# Designing a minibinder against NADH dehydrogenase 1 beta subcomplex subunit 7

The target is NADH dehydrogenase [ubiquinone] 1 beta subcomplex subunit 7 from Heterotrichida.

Target sequence: MDNNVIQKLHVEPYDFLFYTSPTIPYDFPKERLPKSLCEVSLLTVMKCYLDFPKQSEELLRAKACHSYSHEFNQCKRRRDMAIFNEIRDWEKDKFTGLKNENKEIYIKSLEEELNGLKNDFERIPASESTAEKRWRINADIMQTKWRIDYLKAMFT

Starting binder sequence: MKEELKKAFPEMLERMQKDLMAELRELVKEKGPGNVTEEEVEKIINKYKRQFHQLLNAFVSVIPEFADEAEKSVRRLLRDMHEIKERILR

Structure prediction before any mutation:
């Protein structure tokens, strides 16, 4: 079975976000972030790998550390979803408190940011060496587009 | 805990680079000098490229204020891996 087939079968609504963390808006209140950013589980994974001897068998290391890597990935997934939800709720409250002309200005500002991201994406040629950077920018495009779409749906 | 992570990250990168070199040395030993193909070297190097990116993404998601420094460290390693590939295939 091809690894690409396995990755394709793991399709979630936010599949393009499972490797990319939320971008935190500059004015987002830090106190709304989760108390833990998964520091403990990440350190545990790294310590597990560092504690194995240089010449140890790869199978033994993978078996011993696999559960820690899984635990970190589950922590990260839960953390990132919580952050997305907090940002959405915060921005909803901020937006609904604006006068209508300021709501239009707010959305226009996000649309200008989205266009900038799309232009940045188009300037980067597709290759193996640029794949990660293009993936990160595309994730930012999708996050910004969702913010715009959500706010527009509320605007009457 | 963030200080411990900041210390562990470069140690992890160094360990992964040592593991990469060990795998490449075993490839050359098994095949013999001059018998190693570019495809065989790239297979090992691409495995470690994915692992470096996975570690970087994980670290930045936990300590975002260190993202620029962490990205520079990984970029240097990726450049070093390209040079190593060229030496083995020379």
């Amino acid at each position: 079975m091809d690894n690409n087939v396995i990755q394709k079968l793991h399709v979630e609504p936010y599949d393009f976000l499972f490797y990319t963390s939320p971008t935190i808006p500059y004015d987002f209140p830090k106190e709304r972030l989760p108390k833990s950013l998964c520091e403990v589980s990440l350190l545990t994974v790294m310590k597990c790998y560092l504690d194995f001897p240089k010449q140890s068998e790869e199978l033994l290391r993978a078996k011993a550390c696999h559960s820690y890597s899984h635990e970190f990935n589950q922590c990260k997934r839960r953390r990132d979803m919580a952050i997305f939800n907090e940002i959405r709720d915060w921005e909803k409250d901020k937006f609904t408190g604006l006068k209508n002309e300021n709501k239009e200005i707010y959305i226009k500002s996000l649309e200008e940011e989205l266009n900038g991201l799309k232009n940045d994406f188009e300037r980067i040629p597709a290759s193996e060496s640029t794949a990660e950077k293009r993936w990160r920018i595309n994730a930012d495009i999708m996050q910004t587009k969702w913010r715009i779409d959500y706010l527009k749906a509320m605007f009457t | 805990m963030k200080e411990e992570l900041k210390k562990a990250f470069p140690e992890m990168l160094e360990r992964m680079q040592k593991d990469l070199m060990a795998e490449l040395r075993e490839l050359v030993k098994e095949k013999g000098p001059g018998n190693v193909t570019e495809e065989e070297v790239e297979k090992i190097i691409n495995k470690y490229k994915r692992q470096f990116h996975q570690l970087l993404n994980a670290f930045v998601s936990v300590i975002p204020e260190f993202a620029d420094e962490a990205e520079k460290s990984v970029r240097r390693l990726l450049r070093d891996m390209h040079e190593i590939k060229e030496r083995i295939l020379r």

All structures and binding changes described here are computed predictions, not measurements.

Round 1. Applied to the starting binder, D19G, N46D, L55I and S61R are predicted to disfavor binding strongly. The variant has no reliable placement, so only the old contacts offer clues. Binder D19 forms a salt bridge with target R61, and binder S61 hydrogen-bonds to target R79. Glycine cannot make that bridge, and a long arginine may fit poorly beside R79, though no substitution can be blamed alone.

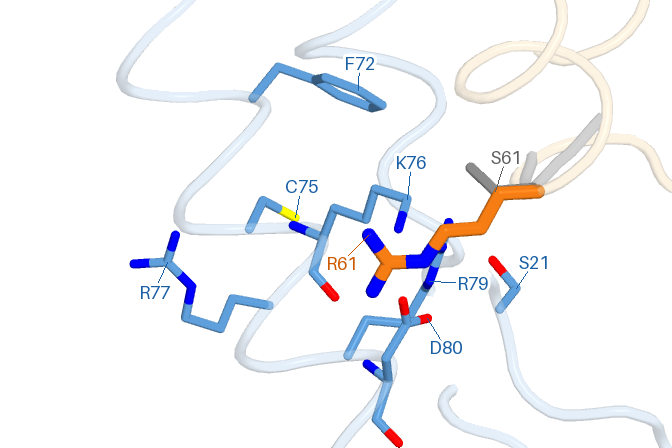
Binder S61R laid onto the starting pose near target K76 and R79, with the old side chain gray, the new one orange and target residues blue. Throughout, dashed lines are the polar contacts of just the one model drawn; some don't hold up in repeat predictions, and the text doesn't count them.

Round 2. Were the binder to take on N57Q and S61K, the expected result would be a large loss of binding. Again the binder's placement is uncertain. The original N57 and S61 hydrogen-bond to target E132 and R79, respectively, and longer side chains may spoil that geometry.

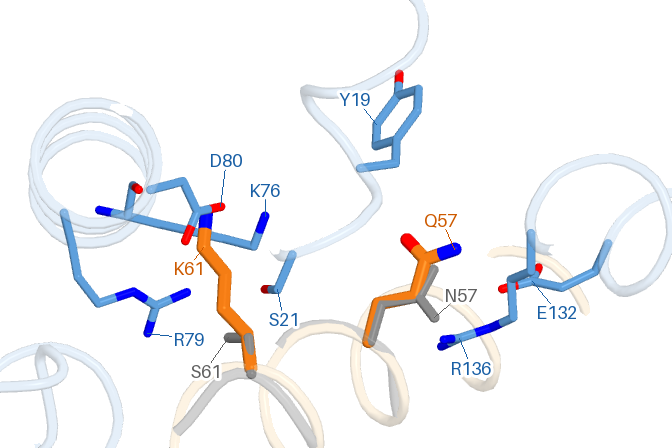
Binder S61K and N57Q laid onto the starting pose near target R79 and E132.

Round 3. L5W and E11L on the binder send predicted binding far below that of the starting design. Binder L5 ordinarily rests against target E39, L42 and L43, and binder E11 against target L50. Tryptophan's double ring may not fit the leucine's space, but there is no dependable modelled complex to check this against.

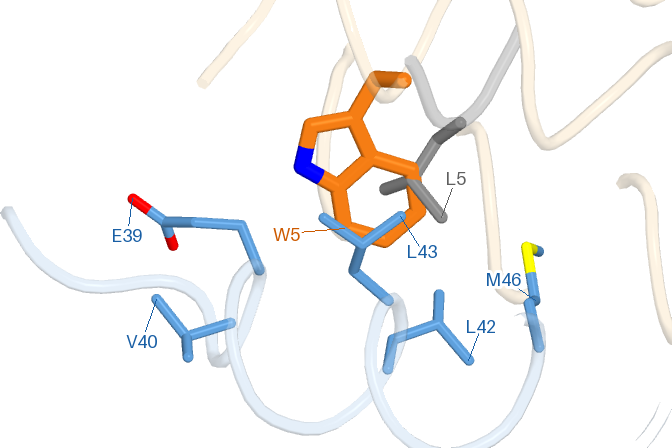
Binder L5W beside target E39, L42 and L43.

Round 4. Applied together, K2R, R15W, L55I and N57S are predicted to be roughly binding-neutral. Binder R2 gains a salt bridge with target E39, while binder I55 shifts from target M46 to F16. Binder W15 gives up hydrogen bonds to the target backbone to lie against target K54, and binder S57 loses the bond to target E132. Gains and losses plausibly cancel, and the starting design stays.

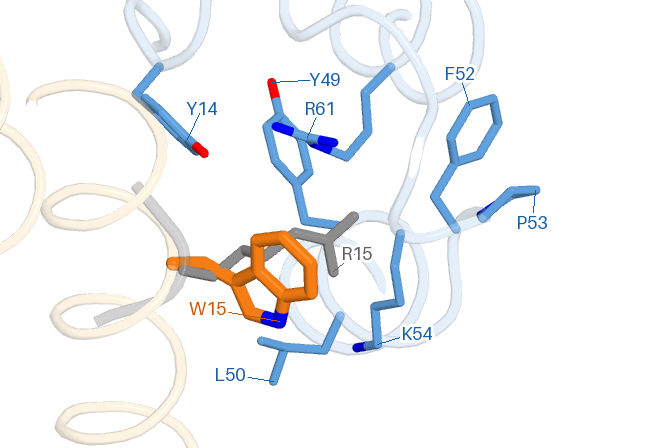
Binder R15W near target L50, F52, P53 and K54.

Round 5. Were the binder to adopt R15M and K49R, predicted binding would improve. Binder R15 hydrogen-bonds to the backbone of target L50, F52 and P53, but holds its positive charge near target R61. Methionine instead settles against target Y49, L50 and R61, suggesting that a flexible, nonpolar chain suits this patch. Binder R49 adds a contact with target S129 and may share the credit. Both substitutions carry forward.

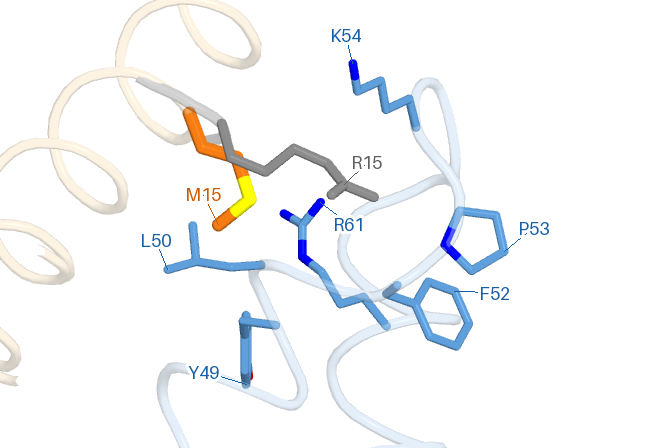
Binder R15M near target Y49, L50 and R61.

Round 6. L5I and E11D leave predicted binding about level with the best design so far. Binder I5 keeps target E39 and L43 but lets go of L42 and M46, and binder D11 still reaches target L50. These conservative changes seem tolerated, but neither is kept.

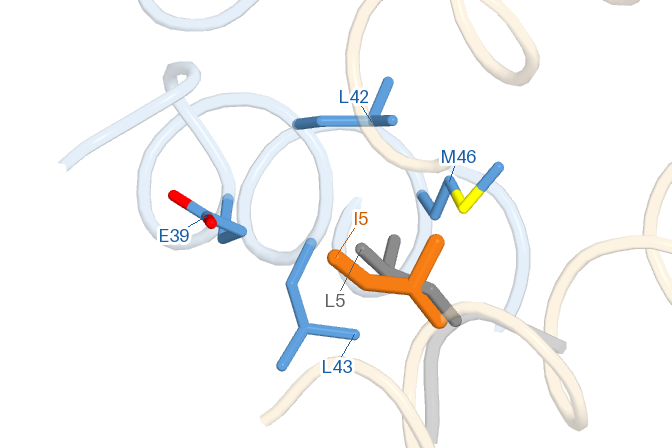
Binder L5I beside target E39, L42, L43 and M46.

Round 7. Applied to the best design so far, L5Y, R50F, A58V and V62T make little difference to predicted binding. Binder Y5 hydrogen-bonds to the backbone of target E39, and binder T62 to target R79. Binder F50 meets target E132 and W135, while binder V58 adds target L17 and L42. Losses elsewhere, including the salt bridge from binder K47 to target E58, may offset these gains. Nothing is retained.

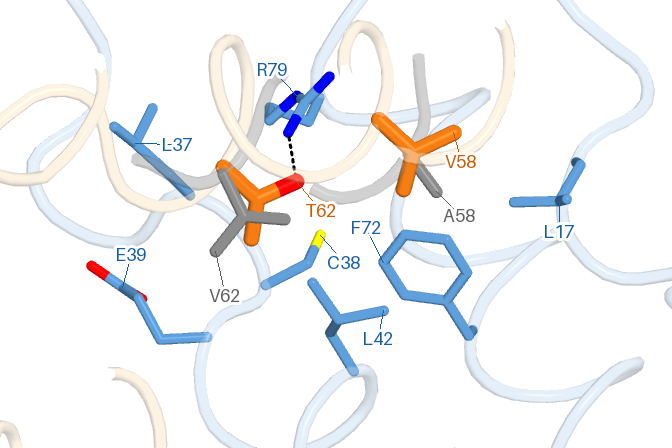
Binder V62T and A58V among target L17, L42, F72 and R79.

Round 8. With K2N, E4S, L5E and A58W, the binder would be expected to bind far less well. No trustworthy arrangement emerges, but the old contacts suggest two problems. Glutamate puts a charge where binder L5 touches target L42, L43, M46 and the acidic E39. Tryptophan also demands much more room than binder A58 occupies against target F72.

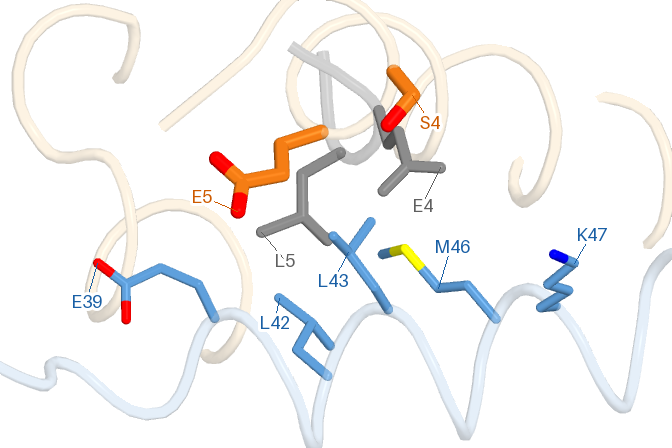
Binder L5E and E4S near target E39, L43 and K47.

Round 9. A8V and A58E bring predicted binding down relative to the best design so far. Binder V8 extends its contacts from target M46 to L43 and L50, and binder E58 gains a hydrogen bond to target S21 and a salt bridge with target K76. These added contacts do not explain the decline. One possibility is the cost of stripping water from a glutamate beside target F72.

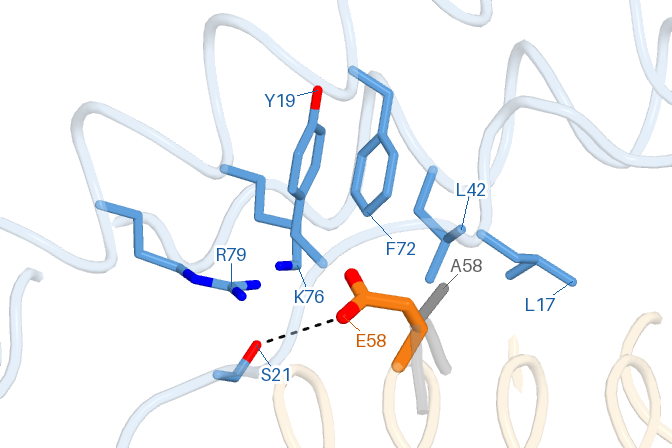
Binder A58E near target S21, F72 and K76.

Round 10. Applied to the best design so far, A8M and V62T are predicted to favor binding. Where binder A8 touches only target M46, methionine spans L43, M46, K47 and L50. Binder T62, similar in shape to valine, stays against target E39 and L42, gives up C38 and F72, and hydrogen-bonds to target R79. V62T also appears in the neutral round 7, which hints that M8 matters without isolating it. Both carry forward.

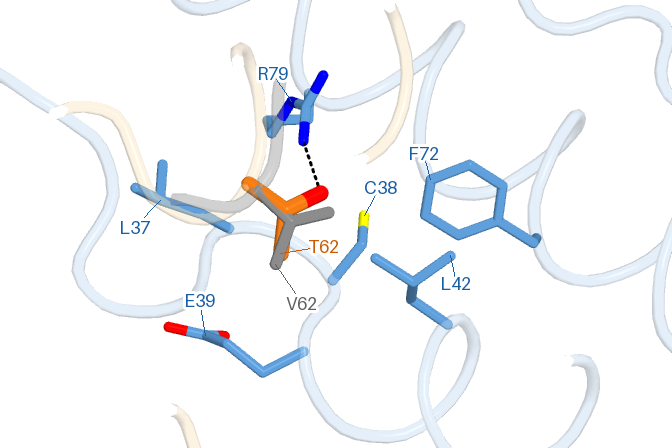
Binder V62T beside target E39, L42 and R79.

Round 11. Were the binder to take on H53Q and L55V, the modelled result would be weaker binding. Binder Q53 touches target E132 just as histidine does. Valine, however, loses the hold that binder L55 has on target F16 and M46, and binder M12 and M16 also part from target F16. The shorter side chain at position 55 is the likelier cause.

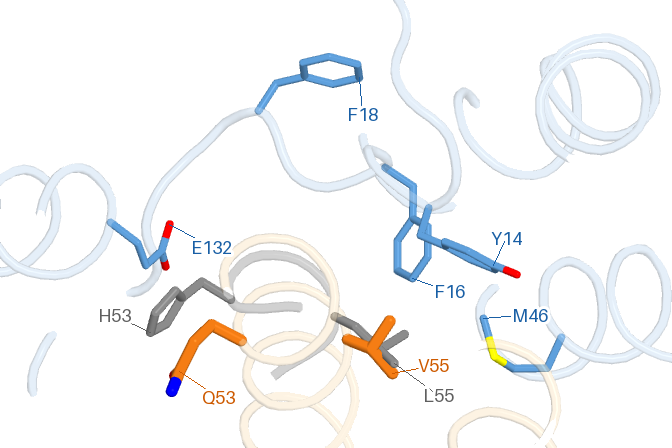
Binder H53Q and L55V near target F16, M46 and E132.

Round 12. Q51L, Q54Y, A58Y and S61Y lower predicted binding compared with the best design so far. The tyrosines reach new surface, including target W135, K76 and I83. Yet binder positions 51 and 54 lose hydrogen bonds to the backbone of target Y14, F16 and F18, and position 61 loses its bonds to target R79. The extra bulk apparently does not repay those losses.

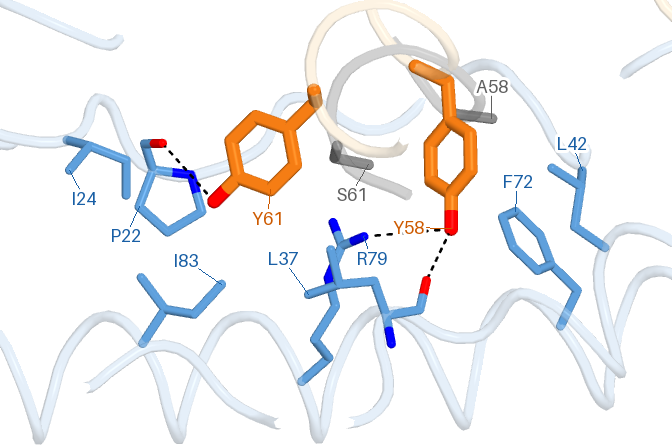
Binder S61Y and A58Y among target I24, F72, R79 and I83.

Round 13. Applied together, M8Q and S61F strongly disfavor binding in the prediction. The polar binder Q8 keeps target M46 and L50 but loses L43 and K47. Binder F61 touches target S21, P22, I24, R79 and I83, but the hydrogen bonds to R79 disappear. Either change could be responsible.

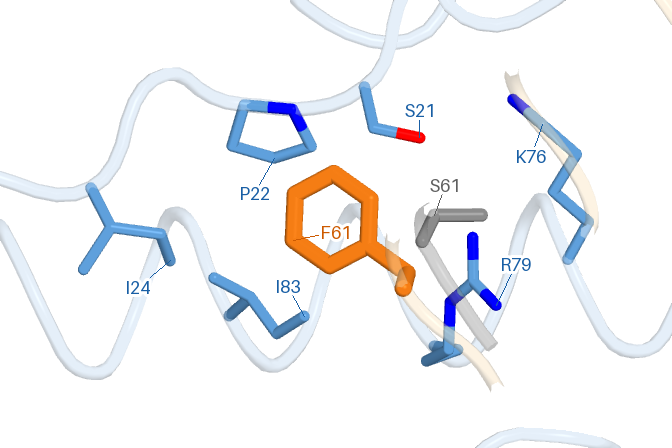
Binder S61F near target P22, I24, R79 and I83.

Round 14. Were the binder to acquire M1E, E4Q, M16Y and Q51K, the computed result would be better binding. Binder position 51 leaves target Y14 and F16 to form a salt bridge with target E58. Binder K47 also pairs with E58, and binder R50 with target D15. Meanwhile, binder E1 loses target E39, binder Q4 loses a salt bridge to target K47, and binder Y16 only grazes the target. Charge pairing along the second helix is thus a plausible source of the gain, and all four substitutions carry forward.

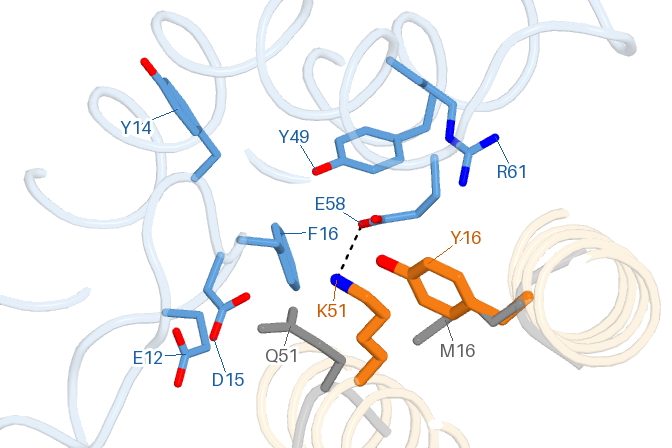
Binder Q51K and M16Y near target Y14, F16, Y49 and E58.

Round 15. L5Q, R49L, K51V and L55I put predicted binding far below the best design so far. Binder V51 cannot form the salt bridge with target E58, and binder I55 loses target M46. Binder Q5 gains a hydrogen bond to the backbone of target E39 but loses L42, while binder L49 still touches target S129. Losing charge pairing and nonpolar contact together probably accounts for the drop.

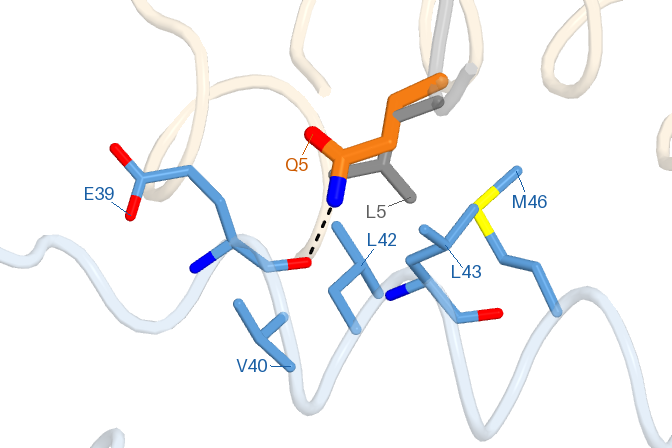
Binder L5Q beside target E39, L42 and L43.

The best design overall comes from round 14 and is predicted to bind far better than the start, with a confidently modelled interface. It carries M1E, E4Q, A8M, R15M, M16Y, K49R, Q51K and V62T.

Final binder sequence: EKEQLKKMFPEMLEMYQKDLMAELRELVKEKGPGNVTEEEVEKIINKYRRKFHQLLNAFVSTIPEFADEAEKSVRRLLRDMHEIKERILR

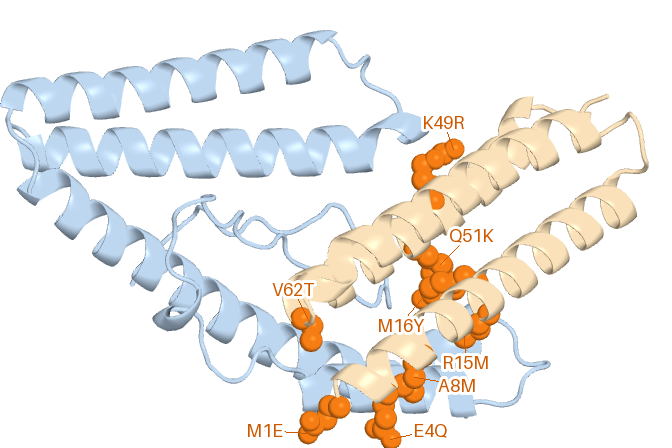
The whole final complex, with the target pale blue, the binder pale orange and side chains that differ from the start as orange spheres.

Against this target, the predictions favor nonpolar side chains at binder positions 5, 8, 12 and 15, covering target L42, L43, M46, Y49 and L50. Flexible methionine appears well suited to 8 and 15. Position 5 tolerates isoleucine or tyrosine, whereas variants with tryptophan, glutamate or glutamine there fare much worse.

On the binder's second helix, the predictions favor positive side chains at 47, 50 and 51 facing target E58 and D15, leucine at 55 against target M46, and a small residue at 58 against target F72. Small hydroxyl-bearing residues at 61 and 62 supply hydrogen bonds to target R79. The changes to avoid appear to be shortening position 55, adding charge or a large ring at 58, and enlarging 61, even when new contacts result. Because every round combines substitutions, these preferences for single positions remain inferences.